# Mutating a nanobody against a bacterial helix-turn-helix protein

The target is a bacterial protein of the helix-turn-helix family, possibly a single domain of it. The binding site spans a helical face and an exposed strand near the C-terminus.

Target sequence: MPRIDERSWKKIFELGNNGKYDDEAYAEILATVLNLRVEKGLTQSDVARISGLSTSMISKIESQYTVPSVKNFLRYIFALDLDWELVHKR

Starting nanobody: QVQLVEYGGGSVQAGGYLRLSCVASGSISSLAAIGWYRQAPGKERELVASIISGVLILYADSVKGRFTISRDNAKNTVYLQMNSLKPEDTAVYYCAATRKGGNGVDYWGQGTQVTVSS

Computed backbone of the complex, before any changes:
């Protein structure tokens, strides 16, 4: 299975703007989706083309330089032929 | 080090159902992600469904609405309920897990065969 290079991967877990208690879950979600992109052999440019987001936006999302809107994050997920569901806690 | 063991594979007719289980040797609530991949003959292994951080589920678009992933943290078990099975769902199904901070899948099960005949 292809893997993200170690330095790029570690940056995902550097808490971006504020380090709050929910940042870990977002980082794990982002890391998982990024790994799925790499596993599928898709480049950031491929995902940009499919999602309608710019390559710059994909790069910024993946490095946590920006935290996207839910709408834009879903476009990224849908570009990987994935769908989503929220976990029901009870 | 986590060991994963799959159960519940088998043969069914198209339109049928199966329920897979994955029992983990350690706490699944401490994992970043746990779920299922599958590999059909001559194809690459692909994600089927994953629970991430206990809050988000991702499905391959091809199984959404037919397959449901769930977990029981007390039993350290993850399930895949597979309904409306099609011949194209025929594959070896693998339980897969990522530790917190893990780079890709860290743990794989041995796989269980699912065969759907027309």
């Amino acid at each position: 299975m292809p893997r993200i290079d170690e330095r790029s991967w570690k940056k995902i877990f550097e808490l971006g703007n504020n380090g709050k208690y929910d940042d870990e879950a977002y980082a794990e979600i982002l890391a998982t989706v990024l790994n799925l992109r790499v596993e599928k052999g898709l480049t950031q440019s491929d995902v940009a083309r499919i999602s309608g987001l710019s390559t710059s936006m994909i790069s910024k999302i993946e490095s946590q330089y920006t935290v996207p809107s839910v709408k834009n994050f879903l476009r990224y997920i849908f570009a990987l032929d994935l769908d989503w569901e929220l976990v029901h806690k009870r | 080090q986590v060991q994963l063991v799959e159960y519940g594979g088998g043969s069914v007719q198209a339109g049928g159902y199966l329920r897979l289980s994955c029992v983990a040797s350690g706490s699944i609530s401490s994992l970043a992600a746990i779920g299922w991949y599958r590999q059909a003959p001559g194809k690459e292994r692909e994600l089927v469904a994953s629970i991430i951080s206990g809050v988000l589920i991702l499905y391959a678009d091809s199984v959404k609405g037919r397959f449901t992933i769930s977990r029981d943290n007390a039993k350290n078990t993850v399930y895949l309920q597979m309904n409306s099975l099609k011949p194209e769902d025929t594959a070896v199904y693998y339980c897969a897990a990522t530790r917190k901070g893990g780079n890709g899948v860290d743990y794989w099960g041995q796989g269980t065969q699912v065969t759907v005949s027309s």

Residues are numbered sequentially along each chain, without an antibody numbering scheme. Every structure and binding effect described here is computed, and none is measured.

At the start, the nanobody's CDR2 runs alongside the target's strand from Asp83 to Val87, while CDR3 reaches the target's Trp9, Glu24 and Glu28. Each trial mutates the working design, meaning the best so far, and is judged against it.

## Trial 1: V55L, I57E, G104S

Problem: The nanobody's Val55 and Ile57 make backbone hydrogen bonds to the target's Val87 and Glu85, respectively. Ile57 also packs on both, and Gly104 grazes the target's Asn35. What do V55L, I57E and G104S do?

Solution: The calculation strongly disfavors them and finds no reliable binding arrangement. One suspect is the negative charge placed beside the target's Glu85.

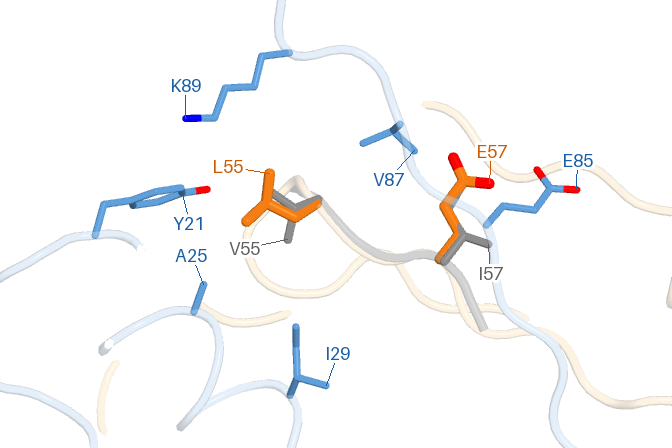
I57E and V55L near the target's Glu85 and Val87, with old side chains gray, new ones orange and target residues blue. Dashes in these pictures mark polar contacts in a single prediction; only those that persist from model to model count as bonds in the text.

## Trial 2: S53E, I57P, G102P

Problem: The nanobody's Ser53 rests on the target's Ala25, Ile57 pairs with the strand, and Gly102 hydrogen-bonds through its backbone to the target's Trp9. How do S53E, I57P and G102P fare?

Solution: They are heavily disfavored, with no convincing complex. Proline lacks a backbone NH, so it probably interrupts strand pairing at 57.

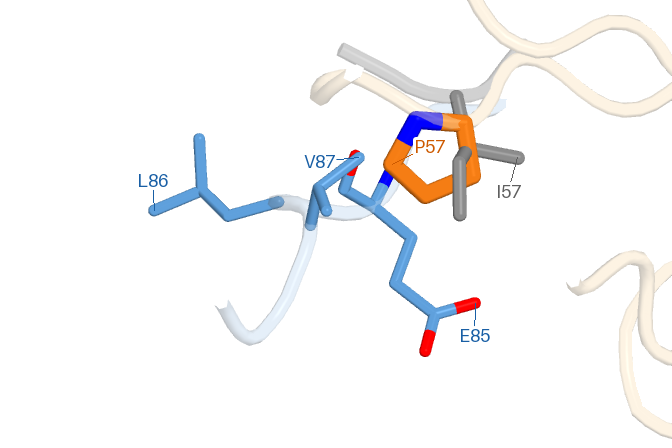
I57P overlaid on the earlier complex, by the target's Glu85 and Val87.

## Trial 3: S53Q, L56P, G102P

Problem: The nanobody's Leu56 packs against the target's Ile29 and Trp84. What happens when L56P joins S53Q and G102P, which alter the neighbors of the target's Ala25 and Trp9?

Solution: This variant is also strongly disfavored, and its placement is uncertain. Proline at 56 could both distort the strand and sacrifice hydrophobic packing.

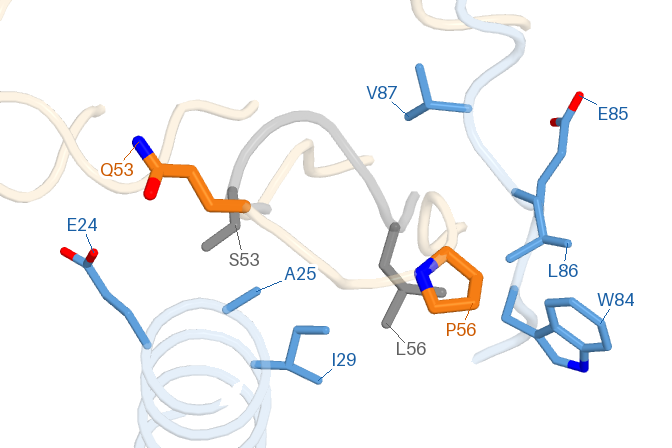
L56P and S53Q overlaid on the earlier complex, near the target's Ala25, Ile29 and Trp84.

## Trial 4: L58A, G102K, G104R

Problem: The nanobody's Leu58 sits against the target's Ile77 and Trp84, while its glycines 102 and 104 lie by Trp9 and Asn35. What follows from L58A, G102K and G104R?

Solution: The calculation disfavors the set by a wide margin and cannot dock it dependably. Alanine may leave a cavity, and the long side chains may crowd CDR3.

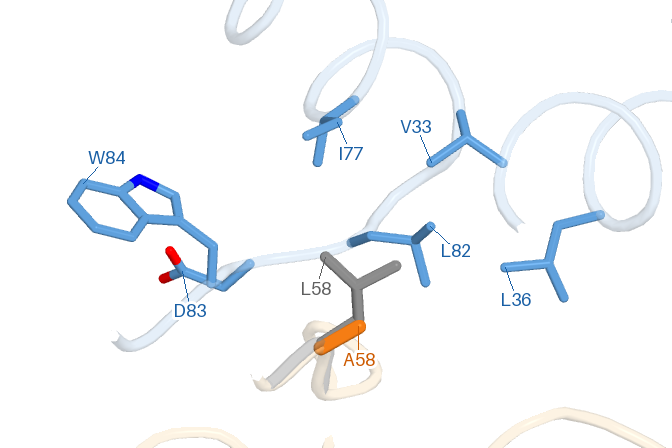
L58A overlaid on the earlier complex, facing the target's Ile77 and Trp84.

## Trial 5: S53E, I57L, N103T

Problem: The nanobody's Asn103 hydrogen-bonds to the backbone of the target's Ile4 and packs on Trp9. How does N103T do with S53E, by the target's Ala25, and I57L, by its Glu85 and Val87?

Solution: The combination is sharply disfavored. No trustworthy complex emerges, so the cause is unclear, though threonine may be too short to replace asparagine's hydrogen bond.

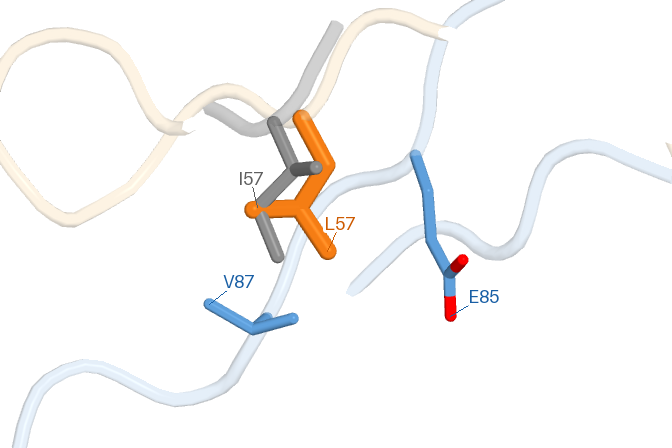
I57L beside the target's Glu85 and Val87.

## Trial 6: Y59F, G101Q

Problem: The nanobody's Tyr59 pairs its backbone with the target's Asp83, and both packs on and hydrogen-bonds to Glu85. Gly101 makes a backbone hydrogen bond to the target's Glu28. What do Y59F and G101Q bring?

Solution: The pair is favored by the calculation and becomes the working design. Phe59 keeps the backbone pairing and now packs on the target's Asp83 and Trp84. Gln101 retains the Glu28 bond, packs on the target's Phe13 and gains a backbone bond to Trp9, while Gly102 loses its own. Added packing plausibly helps, but neither mutation can take sole credit.

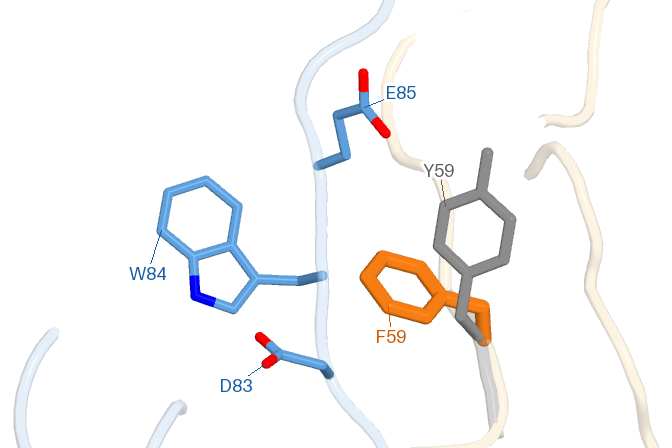
Y59F beside the target's Asp83, Trp84 and Glu85.

## Trial 7: I57F, F59Y

Problem: The nanobody's Ile57 covers the target's Glu85 and Val87, and Phe59 leans on Asp83 and Trp84. What is the effect of I57F with the reversion F59Y?

Solution: They are strongly disfavored, leaving no credible binding geometry. Since the starting design accommodates Tyr59, the bulky ring at 57 is the likelier cause.

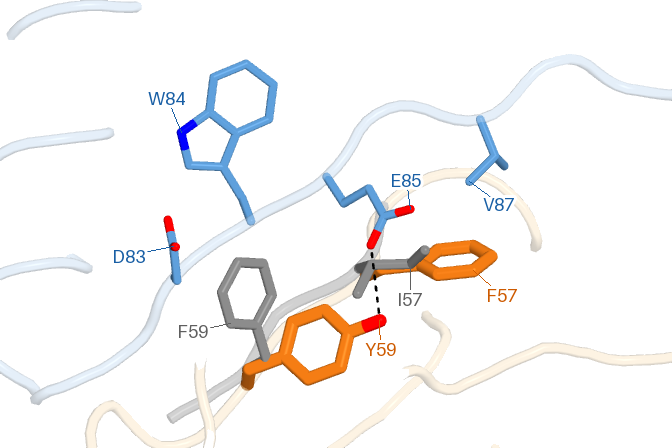
F59Y and I57F along the target's Asp83 to Val87.

## Trial 8: I57L, F59Y, Q101G

Problem: The nanobody's Ile57 and Phe59 line the target's strand, and Gln101 touches its Trp9, Phe13 and Glu28. Where do I57L, F59Y and Q101G lead?

Solution: The calculation disfavors them heavily. Leu57 keeps isoleucine's contacts and Tyr59 packs on the target's Glu85 again. Gly101 preserves the backbone bonds but gives up the target's Phe13. Undoing trial 6 may explain the drop, despite some added framework contacts, so leucine's share is unknown.

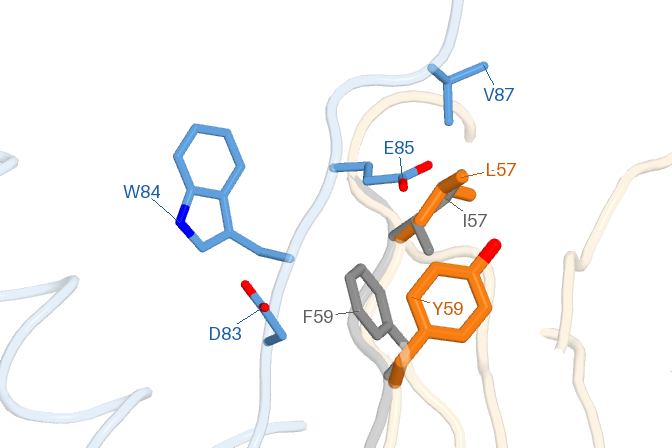
F59Y and I57L near the target's Asp83, Trp84, Glu85 and Val87.

## Trial 9: A32V, L56D

Problem: The nanobody's Ala32, in CDR1, touches the target's Glu28, and Leu56 meets Ile29 and Trp84. How are A32V and L56D received?

Solution: They are strongly disfavored, and the nanobody has no well-defined placement. Burying aspartate's charge against hydrophobic side chains is probably costly.

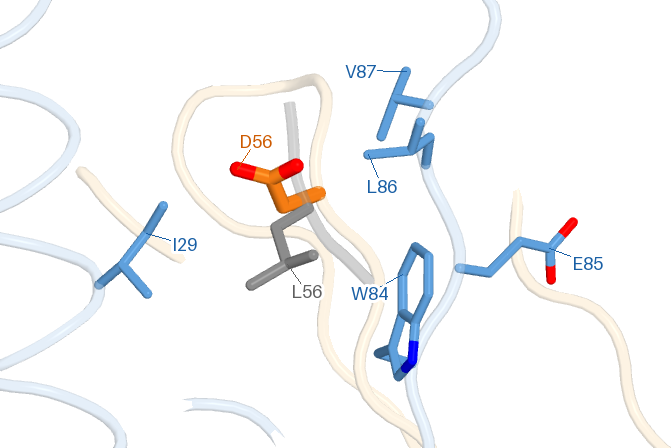
L56D overlaid on the earlier complex, by the target's Ile29 and Trp84.

## Trial 10: G54S, F59K, Q101Y

Problem: The nanobody's Gly54 skims the target's Val87 and Lys89, Phe59 packs on Asp83 and Trp84, and Gln101 rests on Phe13. What comes of G54S, F59K and Q101Y?

Solution: The calculation favors this set, which is carried forward as the working design. Ser54 remains peripheral. Lys59 keeps its backbone pairing and forms a salt bridge with the target's Glu85. Tyr101 holds on to the target's Trp9, Phe13 and Glu28, and adds packing and a hydrogen bond at Glu24.

Around the target's Asp83, the nanobody loses both a Lys64 salt bridge and a close like-charge approach by Asp61. A positive charge and a hydrogen-bonding ring seem well matched to this acidic surface.

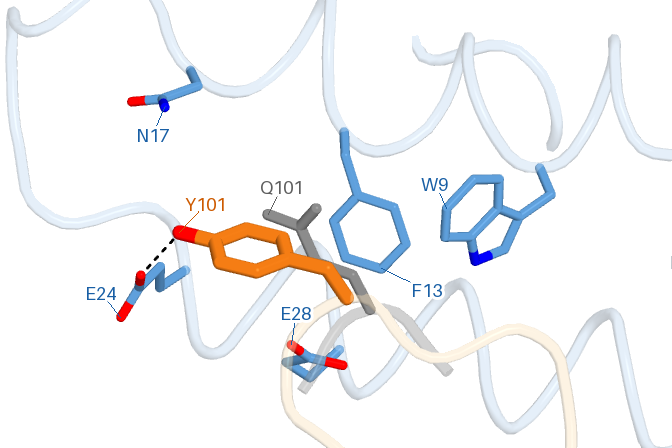
Q101Y among the target's Trp9, Phe13, Glu24 and Glu28.

## Trial 11: K59Y, Y101G

Problem: The nanobody's Lys59 bridges to the target's Glu85, and Tyr101 spans Phe13 and Glu24. What happens when K59Y and Y101G restore the starting residues?

Solution: The reversion is strongly disfavored. Tyr59 trades the salt bridge for a hydrogen bond, and Gly101 makes no lasting contact. The nanobody's Asp61 again nears the target's Asp83, although Lys100 regains a salt bridge with the target's Glu24. Ser54 is still present, so the previous gain probably depends on 59, 101 or both.

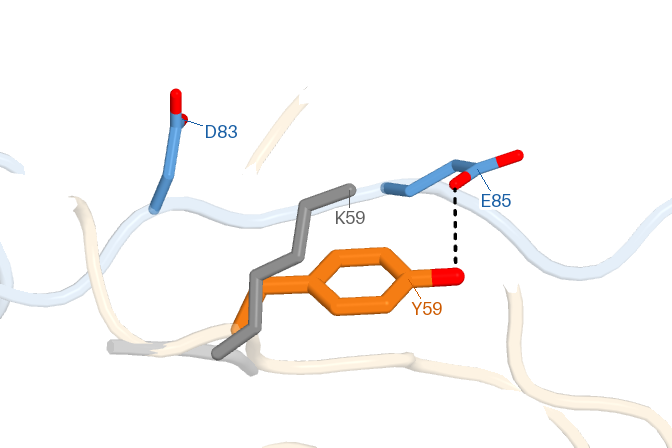
K59Y beside the target's Asp83 and Glu85.

## Trial 12: S54V, I57P

Problem: The nanobody's Ser54 brushes the target's Val87 and Lys89, while Ile57 bonds to the backbone of Glu85. How do S54V and I57P compare?

Solution: They are heavily disfavored, with no dependable complex. As in trial 2, proline likely breaks the strand pairing.

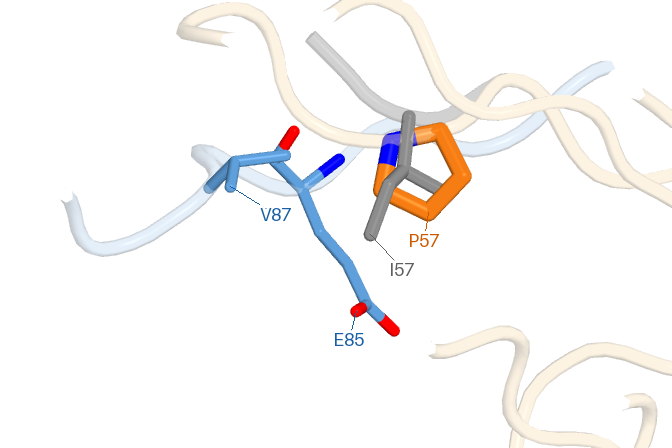
I57P overlaid on the earlier complex, next to the target's Glu85 and Val87.

## Trial 13: I52F, L56N, I57L

Problem: The nanobody's Ile52 packs on the target's Glu28, Ile29 and Thr32, with Leu56 nearby on Ile29 and Trp84, and Ile57 on the strand. What do I52F, L56N and I57L yield?

Solution: The calculation strongly disfavors them and leaves the docking unresolved. Phenylalanine may be too large for the helix face, and asparagine too polar for leucine's place.

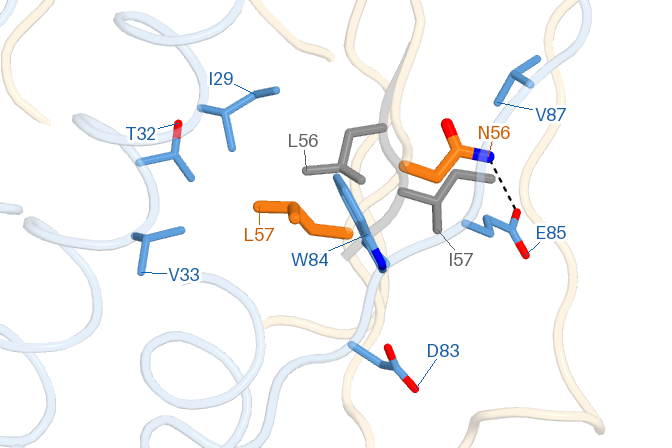
L56N and I57L near the target's Ile29, Trp84, Glu85 and Val87.

## Trial 14: L56M, L58P, Y101F

Problem: The nanobody's Leu56 and Leu58 both touch the target's Trp84, and Tyr101 hydrogen-bonds to its Glu24. What is the result of L56M, L58P and Y101F?

Solution: They are sharply disfavored, without a reliable complex. Proline within the paired strand is the leading suspect, which leaves the two milder mutations hard to judge.

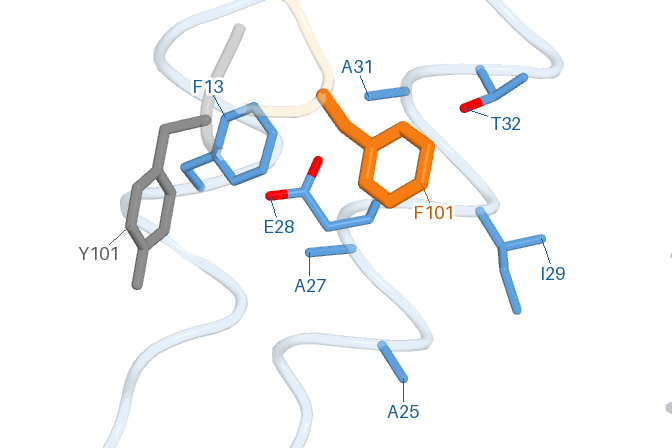
Y101F overlaid on the earlier complex, near the target's Phe13 and Glu28.

## Trial 15: I52N, V55T

Problem: The nanobody's Ile52 lies on the helix at the target's Ile29, and Val55 pairs with its Val87. How do the polar mutations I52N and V55T fare?

Solution: The calculation disfavors them strongly and settles on no clear arrangement. Together with trial 13, this suggests that 52 needs both a hydrophobic side chain and a suitable size.

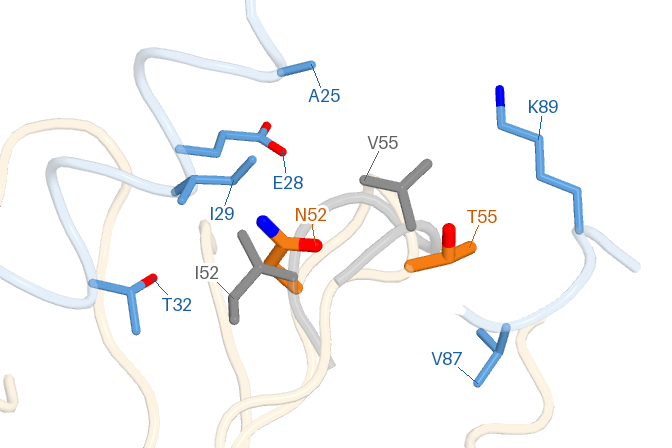
I52N and V55T near the target's Ile29, Thr32 and Val87.

## Trial 16: A32S, I57L, Y101G

Problem: The nanobody's Ala32 and Tyr101 both contact the target's Glu28, and Ile57 packs on Glu85 and Val87. What do A32S, I57L and Y101G do together?

Solution: The variant is heavily disfavored and cannot be placed with confidence. Removing tyrosine's ring may contribute, as in trial 11.

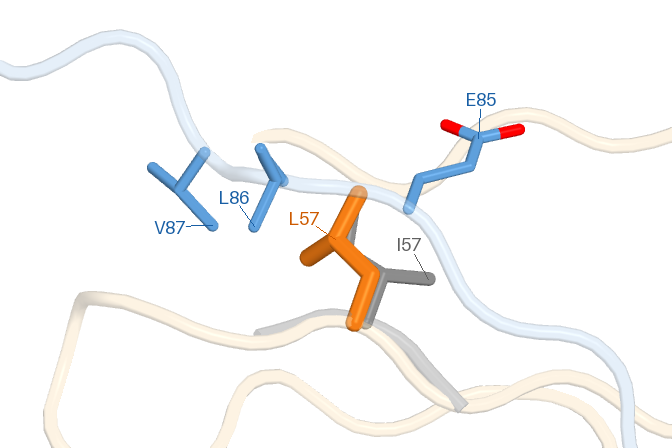
I57L against the target's Glu85 and Val87.

## Trial 17: K100L, Y101K, G102V

Problem: In the working design, Lys100 grazes the target's Glu28, Tyr101 packs on Phe13 and Glu24, and Gly102 again bonds to Trp9. How does CDR3 respond to K100L, Y101K and G102V?

Solution: The calculation strongly disfavors the new loop. Leu100 packs on the target's Glu28, but Lys101 and Val102 make no stable contacts, and the nanobody's Tyr37 stops packing on the target's Glu39. Positive charge apparently cannot make up for the lost fit.

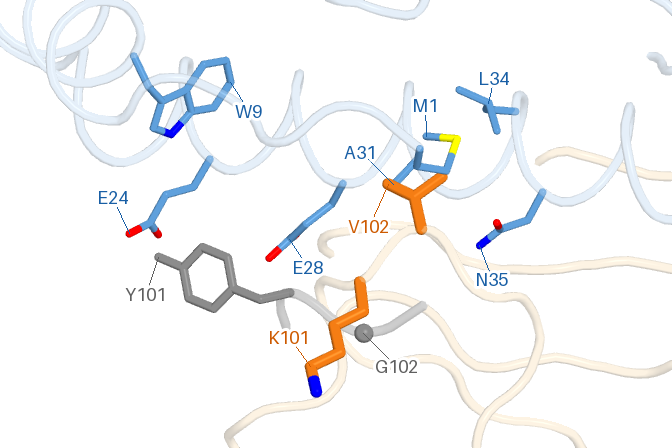
Y101K and G102V near the target's Trp9, Glu24 and Glu28.

## Trial 18: I57L, L58P, R99S

Problem: The nanobody's Ile57 pairs with the target's Glu85, Leu58 packs on Ile77 and Trp84, and Arg99 lightly touches Glu28. What follows from I57L, L58P and R99S?

Solution: They are disfavored by a large margin, with no convincing binding mode. Proline at 58 again probably disturbs both strand and packing.

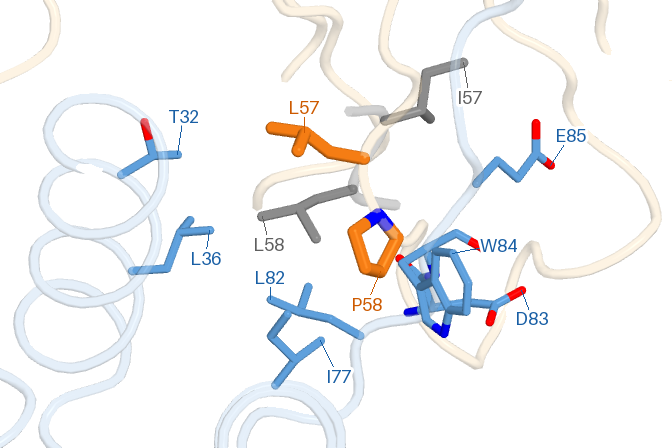
I57L and L58P overlaid on the earlier complex, near the target's Ile77, Trp84 and Glu85.

## Trial 19: L58I, G104H

Problem: The nanobody's Leu58 nestles against the target's Ile77 and Trp84, while Gly104 skims Arg3 and Asn35. What do L58I and G104H change?

Solution: The pair is strongly disfavored. Ile58 loses the target's Ile77 and only grazes Trp84 and its neighbors. His104 hardly reaches the target's Asn35, though Ser53 gains a backbone bond to its Tyr21. Leucine's shape seems to matter, but histidine may share the blame.

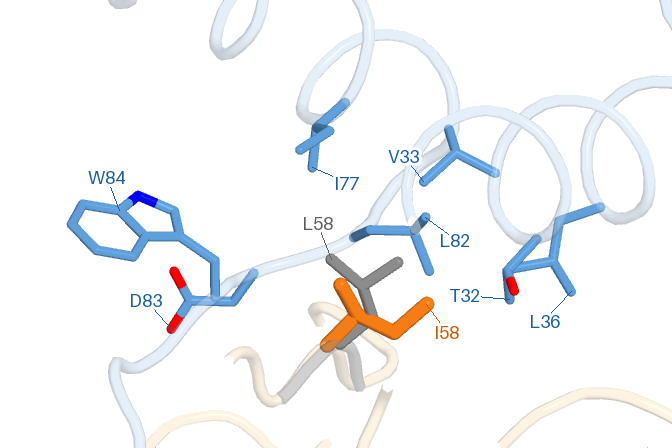
L58I among the target's Leu36, Ile77 and Trp84.

## The final design

The best design comes from trial 10 and carries G54S, Y59K and G101Y relative to the start. The calculation favors it over the starting nanobody, with moderate confidence in the predicted interface.

Final sequence: QVQLVEYGGGSVQAGGYLRLSCVASGSISSLAAIGWYRQAPGKERELVASIISSVLILKADSVKGRFTISRDNAKNTVYLQMNSLKPEDTAVYYCAATRKYGNGVDYWGQGTQVTVSS

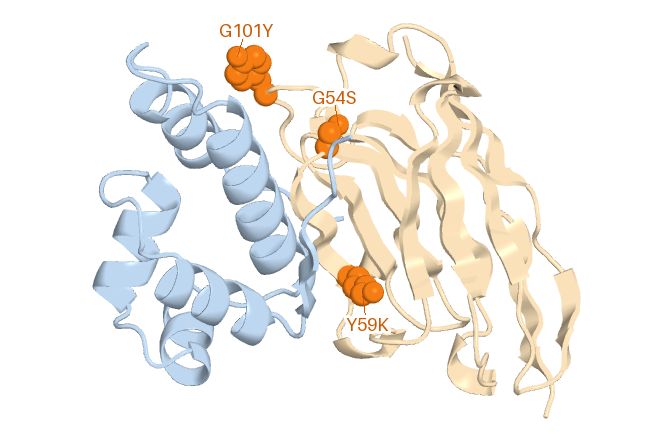
The final complex, with the target pale blue, the nanobody pale orange and the mutated side chains as orange spheres.

## What this target wants

The predictions favor a CDR2 whose residues 55, 57 and 59 pair backbones with the target's Val87, Glu85 and Asp83. They favor keeping Ile57 on that strand, and aliphatic Ile52, Leu56 and Leu58 against the target's Ile29, Ile77 and Trp84. The framework adds contacts with the target's Met1, Leu36, Glu39 and Asp81.

The best predicted combination puts lysine at 59, opposite the target's Glu85, and tyrosine at 101, across its Phe13 and Glu24. It keeps the nanobody's Gly102 and Asn103 by the target's Trp9.

The predictions argue against proline at 56 to 58, polar replacements for the hydrophobic CDR2 residues, and larger side chains at 102 or 104. Because every trial combines mutations, these preferences for single positions remain inferences.